The target is the CST complex subunit Stn1 N-terminal domain-containing protein from Phanerochaetaceae.

Target sequence: MSHNVNDFAQVVRIDALTTEHVSRKLRIVGRIRLYDAENALVCIADEQDTLLIDISLCLSGFRSFSWLREVNTPLMAIGYLERLDLPQHDDGDVPTLVLRALLIQEQRALDLNVWNRAIDAHKDAEPVSSAA

Starting minibinder: MFEEVLKSFEAAKNLDEKLRIVFKLIDKFGTDEEYRRIVRGDPFLVFILSQAQLIKDFYKERGDRDAEKLRMLFNDFKHDLKLYLKSKQ

Co-folded model of the target and the binder:
């Protein structure tokens, strides 16, 4: 049974993502590295750590995403983390974790260093349950 | 101040009241420069203020056509307020 009685998105750094976060609703920030429009995928990065964002659910309606082509733009995504164990087009040795986004938005004013420091400070103040 | 924001937000009875609270909060940090200055002085505010901006941008684009997603964003905003107040104990 689900242990997630809270309906909020947990804030997690890209470098802290593990398979323990799978199926959780997360709020993640990174800088746009690449947008693959054919597959509705956006790669975001925080330093050397990357995360694939599946934006197919965000494309319903007539939303404009021209800013997805602006490399290094900070992007905030809220969605559910999924693990892809299928080696179709993923030739890397890194586990394929994909965030299936419910919502994405550019965050031009956001300082990722401040964001990350706040996350680290909150870990000391709130031990968030990881039992999803 | 943020205690009052949380209390007002929890007491709000509808979408419009919650939006008014969010927009009023955003008005306080106005420009991107003011936002950066404020969060540099108190990094714990970055979650509240970025979520408020997310709500504003989402609502301006979608209005109340996506009420479920807007409620989700409000729930996250409320959680951010609680985390901030806890961090200031």
């Amino acid at each position: 049974m689900s242990h997630n009685v809270n309906d909020f998105a947990q804030v997690v750094r890209i470098d802290a993502l593990t398979t323990e976060h799978v199926s959780r609703k997360l709020r993640i920030v990174g800088r746009i590295r690449l947008y693959d429009a054919e597959n509705a995928l956006v790669c975001i990065a925080d330093e050397q750590d990357t995360l694939l964002i599946d934006i197919s659910l965000c494309l319903s309606g007539f939303r404009s995403f021209s800013w997805l082509r602006e490399v290094n733009t900070p992007l905030m995504a809220i969605g559910y983390l999924e693990r892809l164990d299928l080696p179709q087009h993923d030739d890397g040795d890194v586990p394929t974790l994909v965030l299936r986004a419910l919502l994405i938005q550019e965050q031009r004013a956001l300082d990722l260093n401040v964001w990350n420091r706040a996350i680290d400070a909150h870990k000391d103040a709130e031990p968030v349950s990881s039992a999803a | 101040m943020f205690e009052e924001v949380l209390k007002s937000f929890e007491a709000a009875k509808n979408l419009d009241e919650k939006l008014r609270i969010v927009f009023k909060l955003i008005d306080k940090f106005g420009t991107d420069e003011e936002y950066r200055r404020i969060v540099r002085g108190d990094p714990f505010l970055v979650f509240i203020l970025s979520q408020a901006q997310l709500i504003k941008d989402f609502y301006k684009e979608r209005g109340d056509r996506d009420a479920e997603k807007l409620r989700m964003l409000f729930n996250d905003f409320k959680h951010d307020l609680k985390l901030y107040l806890k961090s200031k104990q």

Every structure and effect described here is a computed prediction, with no binding measurements behind it.

Asp32, in the binder's third helix, rests against target Ala109. Does D32Q make the starting design a better or a worse binder?

Prediction: A worse binder. Gln32 still touches Ala109, so the contacts do not explain the decline. The starting design remains the current lead.

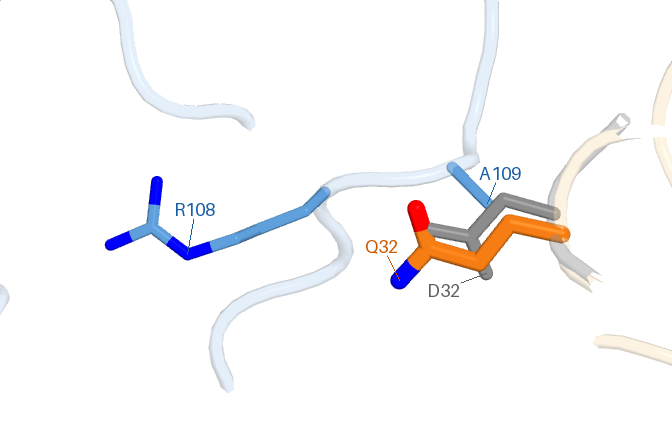
D32Q beside target Arg108 and Ala109, with the old side chain gray, the new one orange and target residues blue. Throughout, dashed lines are the polar contacts of just the one model drawn; some don't hold up in repeat predictions, and the text doesn't count them.

Glu61, in the binder's fourth helix, lies against target Arg63 and forms a salt bridge with it. Does E61Y weaken predicted binding?

Prediction: Yes, it does. Tyr61 stays against Arg63 and hydrogen-bonds to the backbone of target Ser60. Elsewhere, the backbone of binder Gln53 bonds to target Gln105, while binder Val46 leaves target Val114. A bulky ring beside this target loop may disturb how the helix sits.

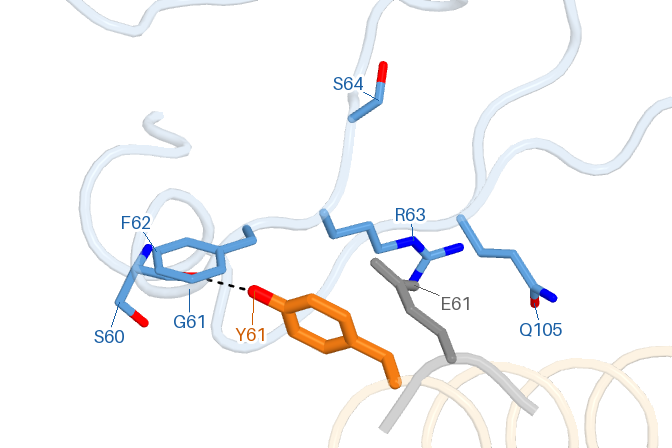
E61Y with the target loop from Ser60 to Ser64, and Gln105.

Binder Ser50, in the fourth helix, only grazes target Met76, Gln107, Leu110 and Trp115. Is modelled binding tighter or looser after S50N?

Prediction: Looser. Asn50 hydrogen-bonds to Gln107 and meets Trp115, and binder Pro43 reaches target Ala118. However, binder Asp32, Tyr35 and Arg36 each lose a contact with target Ala109. The larger side chain seems to buy local contacts at the third helix's expense.

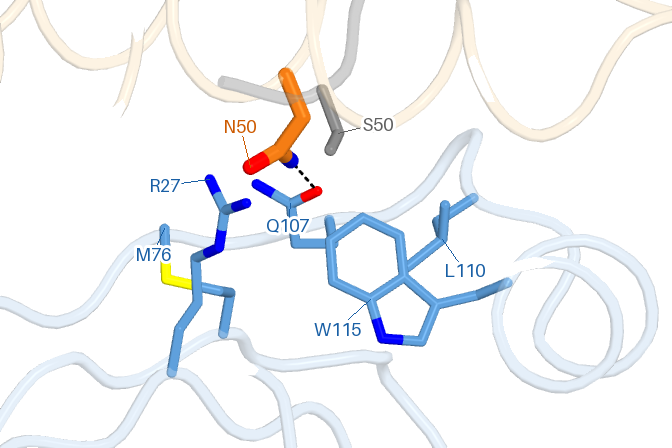
S50N among target Met76, Gln107, Leu110 and Trp115.

Asp80, in the binder's fifth helix, forms a salt bridge with target Arg27. How would D80A change predicted engagement with the target?

Prediction: It weakens engagement sharply. The binder can no longer be placed reliably, so its new contacts are unknown. Alanine has no charge to offer Arg27, which suggests that the salt bridge is an anchor.

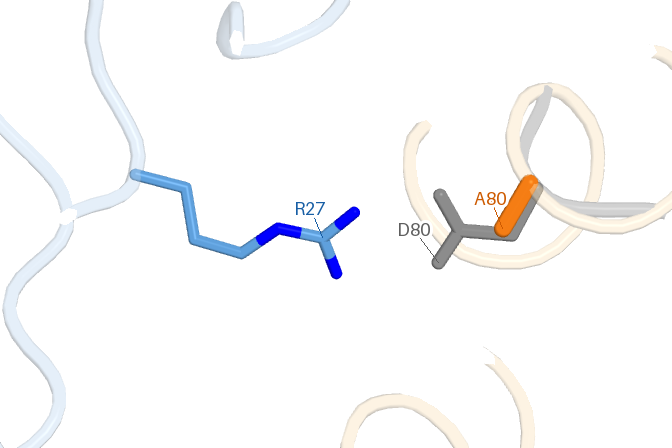
D80A near target Arg27, with the variant overlaid on the earlier pose.

Next door, binder His79 lies against Phe8 in a target loop. Does H79L make a better or a worse binder?

Prediction: A much worse binder, with no dependable bound arrangement. Leucine is hydrophobic but branched, and the flat histidine ring may suit the aromatic Phe8 in a way that leucine cannot.

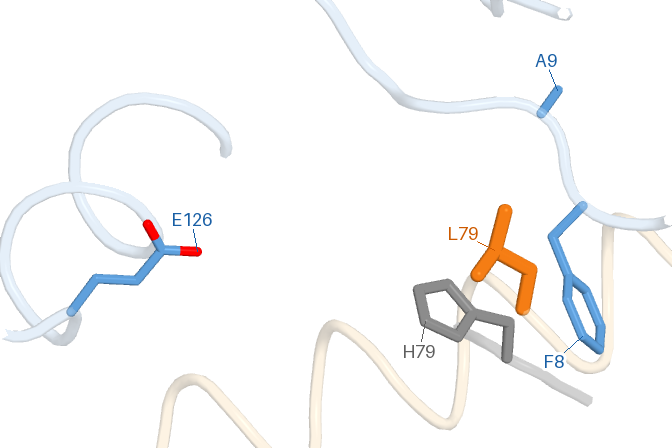
H79L with target Phe8, Ala9 and Glu126.

Binder Met72, also in the fifth helix, nestles against target Lys25, Ile78 and Leu102. Does M72F weaken predicted binding?

Prediction: Yes, it does. Phe72 only brushes Lys25 and Leu102, and no longer reaches Ile78. Flexible methionine can probably follow the surface of these strands more closely than a rigid ring can.

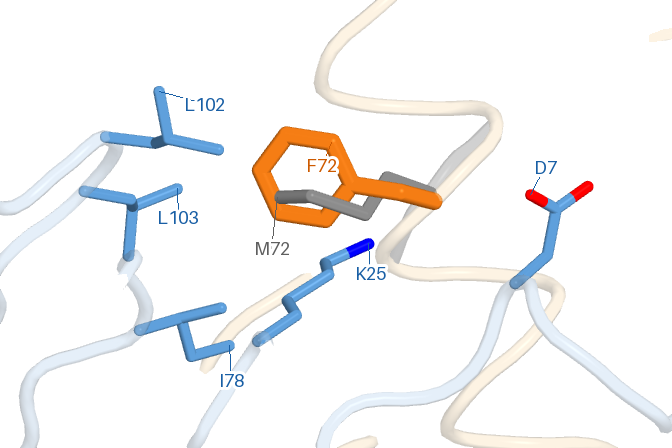
M72F near target Lys25, Ile78 and Leu102.

Phe47, in the binder's fourth helix, sits among target Val11, Trp115, Ala118, Ile119 and His122. Is modelled binding tighter or looser after F47E?

Prediction: Far looser. Glu47 keeps Trp115 and hydrogen-bonds to His122 but gives up the rest, and binder Met72 comes away from target Leu102. The likely cost is trading a large nonpolar ring for a charge in a mostly hydrophobic patch.

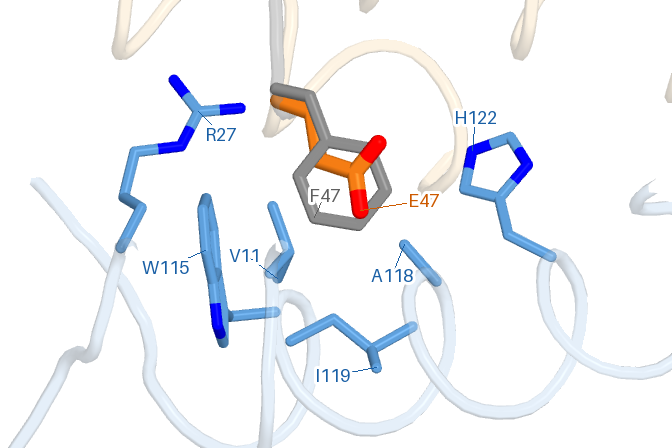
F47E among target Val11, Trp115, Ala118, Ile119 and His122.

Consider binder Phe47 again, with its ring against target Trp115 and the surrounding residues. How would F47P change predicted engagement?

Prediction: It weakens engagement greatly, leaving the binder's position uncertain. Proline is too small to replace the ring and may also distort the helix. Both substitutions here point to a need for hydrophobic bulk.

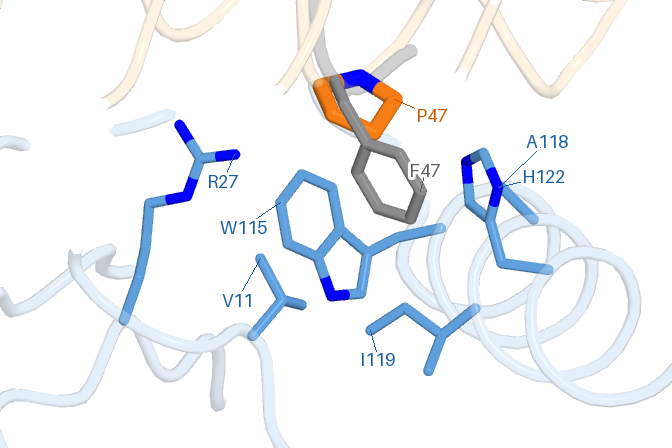
F47P with target Val11, Trp115, Ala118, Ile119 and His122.

Binder Glu61 pairs with target Arg63 in the current lead. Does E61W make a better or a worse binder?

Prediction: A worse binder. Trp61 leans on Arg63 without the salt bridge. As with tyrosine, a large aromatic side chain appears awkward beside this loop.

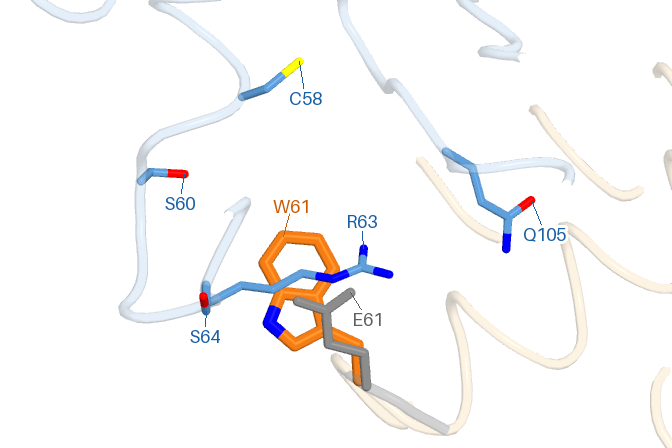
E61W near target Cys58, Ser60, Arg63 and Ser64.

Tyr35, in the binder's third helix, touches target Ala109. Does Y35D weaken predicted binding?

Prediction: Yes, severely. Asp35 makes no lasting contact with the target, and binder Asp32 and Arg36 also let go of Ala109. Binder Pro43 and Val46 gain contact with target Ala118, and Pro43 with Ala121 too, suggesting a shifted binder. Tyrosine in particular may be needed to keep the third helix seated.

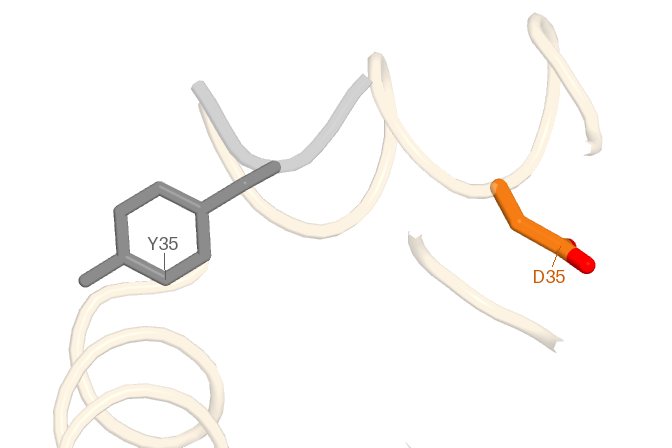
Y35D, with the earlier binder overlaid on the new pose and no target residue near enough to draw.

Return to binder Glu61 and its salt bridge with target Arg63. Is modelled binding tighter or looser after E61G?

Prediction: Neither, really. Gly61 has no stable contact with the target, yet the design fares about the same. The salt bridge therefore looks dispensable, and the aromatic substitutions probably suffer from their bulk. The current lead keeps Glu61.

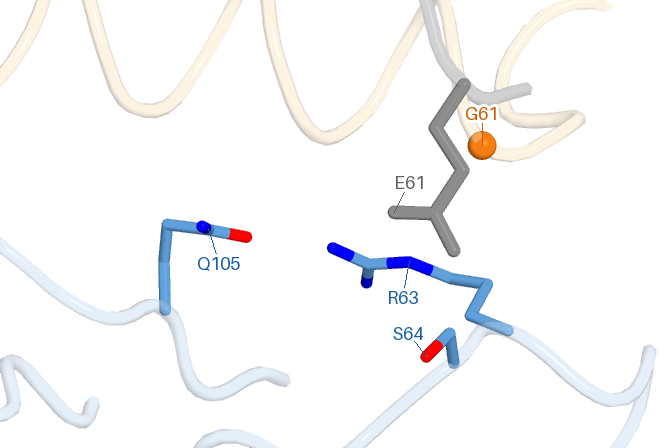
E61G near target Arg63, Ser64 and Gln105.

Binder Ser50 sits just at the edge of contact with target Met76, Gln107, Leu110 and Trp115. How would S50L change predicted engagement?

Prediction: It weakens engagement. Leu50 fits against Leu110 and Trp115, while binder Phe44, Gln51 and Leu54 pick up target Ala125, Trp115 and Met76, respectively. Yet the same third-helix contacts with target Ala109 disappear as with asparagine. Polar or nonpolar, a bigger residue here seems to lever that helix away.

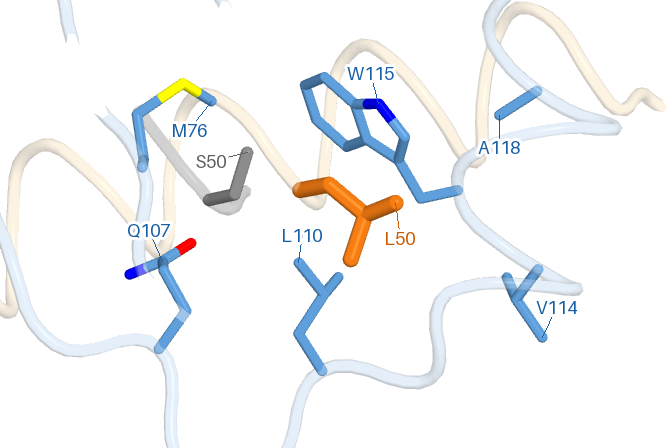
S50L among target Met76, Gln107, Leu110 and Trp115.

Gln51, in the binder's fourth helix, hydrogen-bonds to target Arg27. Does Q51M make a better or a worse binder?

Prediction: A better binder. Met51 lies along Arg27 in place of the hydrogen bond. The backbone of binder Ser50 now bonds to target Gln107, although binder Leu54 loses target Leu103. Arginine has a hydrocarbon stem as well as a charged tip, and methionine may complement that stem. Q51M is carried forward, and this candidate becomes the current lead.

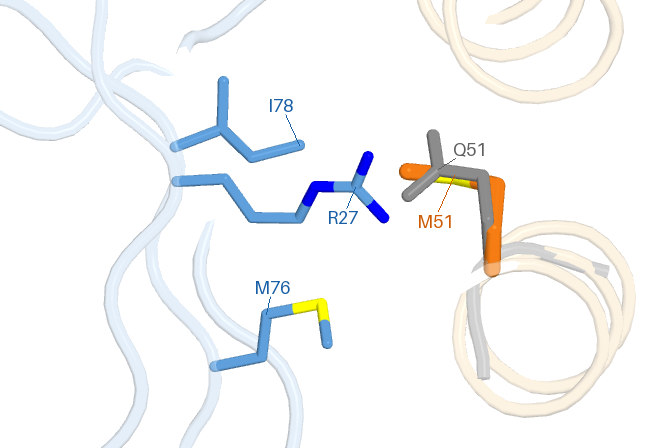
Q51M with target Arg27, Met76 and Ile78.

In the current lead, Pro43 of the binder's fourth helix touches target Ala118. Does P43V weaken predicted binding?

Prediction: No, binding looks unaffected. Val43 touches target Val114 as well as Ala118, while binder Asn75 loses its hydrogen bond to the backbone of target Asp7. Either compact nonpolar residue seems acceptable against this target helix. Pro43 stays.

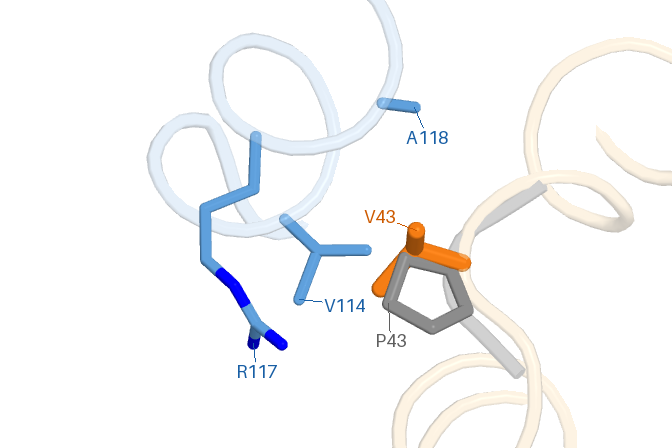
P43V near target Val114, Arg117 and Ala118.

Binder Tyr35 still rests on target Ala109. Is modelled binding tighter or looser after Y35F?

Prediction: Much looser. Phe35 does not stay in contact with the target, binder Asp32 leaves Ala109, and binder Arg36 loses its hydrogen bonds to the backbone of target Arg108 and Ala109. Keeping the ring is not enough. This implicates the tyrosine hydroxyl, though the contacts reveal no hydrogen-bond partner for it on the target.

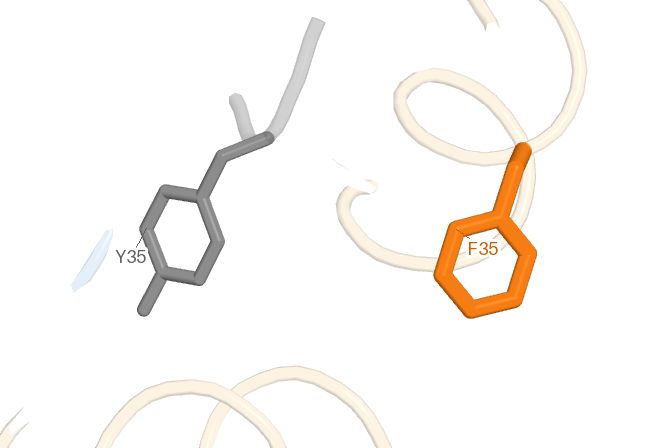
Y35F, with the earlier binder superimposed on the new pose and no target residue within drawing range.

Leu73, in the binder's fifth helix, sits against Leu103 on a target strand. How would L73R change predicted engagement?

Prediction: It weakens engagement drastically, and no trustworthy complex emerges. A long, charged arginine is presumably a poor match for a spot where nonpolar side chains meet.

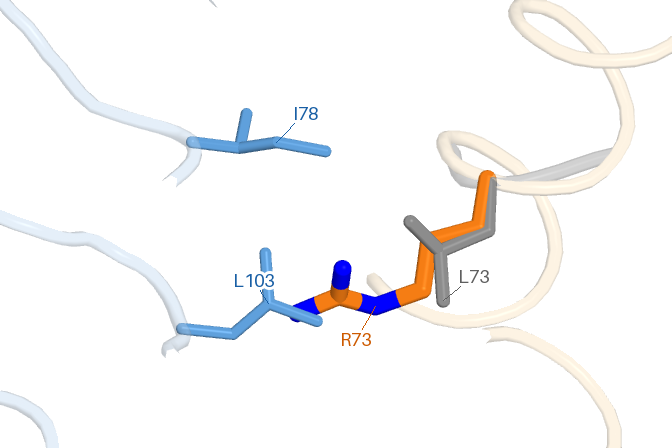
L73R near target Ile78 and Leu103, with the variant overlaid on the earlier pose.

Binder Asn75, in the same helix, hydrogen-bonds to the backbone of target Asp7. Does N75A make a better or a worse binder?

Prediction: Neither; it stays comparable. Ala75 touches target Phe8 instead, and binder Leu54 slips off target Gln105. The hydrogen bond appears to be optional. The current lead keeps Asn75.

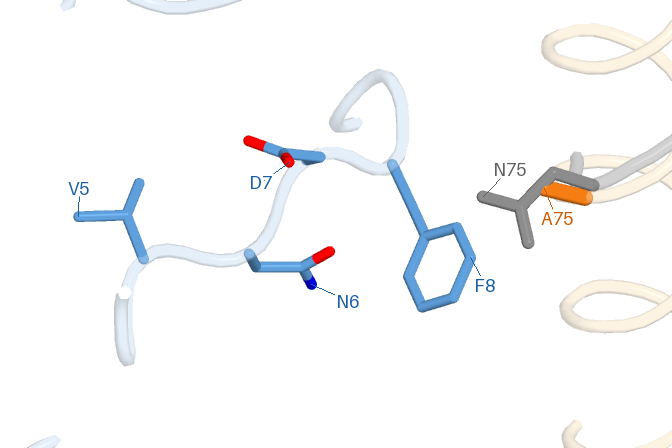
N75A beside the target stretch from Val5 to Phe8.

Leu54, in the binder's fourth helix, touches target Gln105 in the current lead. Does L54F weaken predicted binding?

Prediction: No, it strengthens it. Phe54 spreads across target Met76, Leu103, Ile104 and Gln105. Binder Lys69 gains contact with Leu103 and a hydrogen bond to the backbone of target Leu57, while binder Met72 leaves target Lys25. The broader ring probably covers a largely hydrophobic strand surface that leucine leaves unfilled. L54F is carried forward into the current lead.

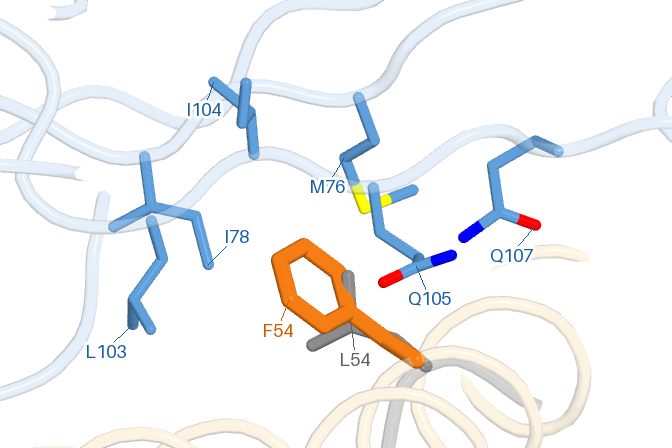
L54F with target Met76, Leu103, Ile104 and Gln105.

The best design overall combines Q51M and L54F. It is predicted to be a far better binder than the starting design, and its interface is modelled with confidence.

Final sequence: MFEEVLKSFEAAKNLDEKLRIVFKLIDKFGTDEEYRRIVRGDPFLVFILSMAQFIKDFYKERGDRDAEKLRMLFNDFKHDLKLYLKSKQ

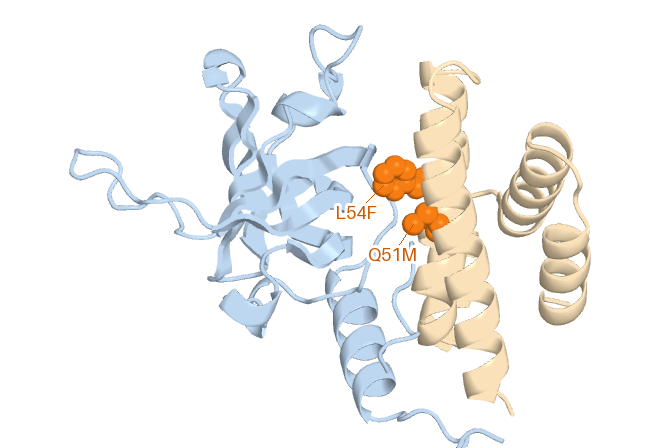
The whole final complex, with the target pale blue, the binder pale orange and the substituted side chains Met51 and Phe54 as orange spheres.

For this target, the predictions favor a hydrophobic center on the binder's fourth helix: a large ring at position 47 against target Trp115 and its neighbors, methionine at 51 along target Arg27, and phenylalanine at 54 over target Met76 and Leu103. On the fifth helix, they favor flexible Met72 by target Leu102, nonpolar Leu73 on target Leu103, the His79 ring against target Phe8, and acidic Asp80 paired with target Arg27. On the third helix, they favor keeping Asp32 and especially Tyr35, along with Arg36's hydrogen bonds to the backbone of target Arg108 and Ala109.

Binder positions 43 and 75 tolerate the small nonpolar replacements tried, and position 61 can do without its salt bridge. The predictions argue against charge at 47 or 73, proline at 47, aromatic bulk at 61 or 72, and enlarging Ser50, where new contacts come at the cost of the hold on target Ala109.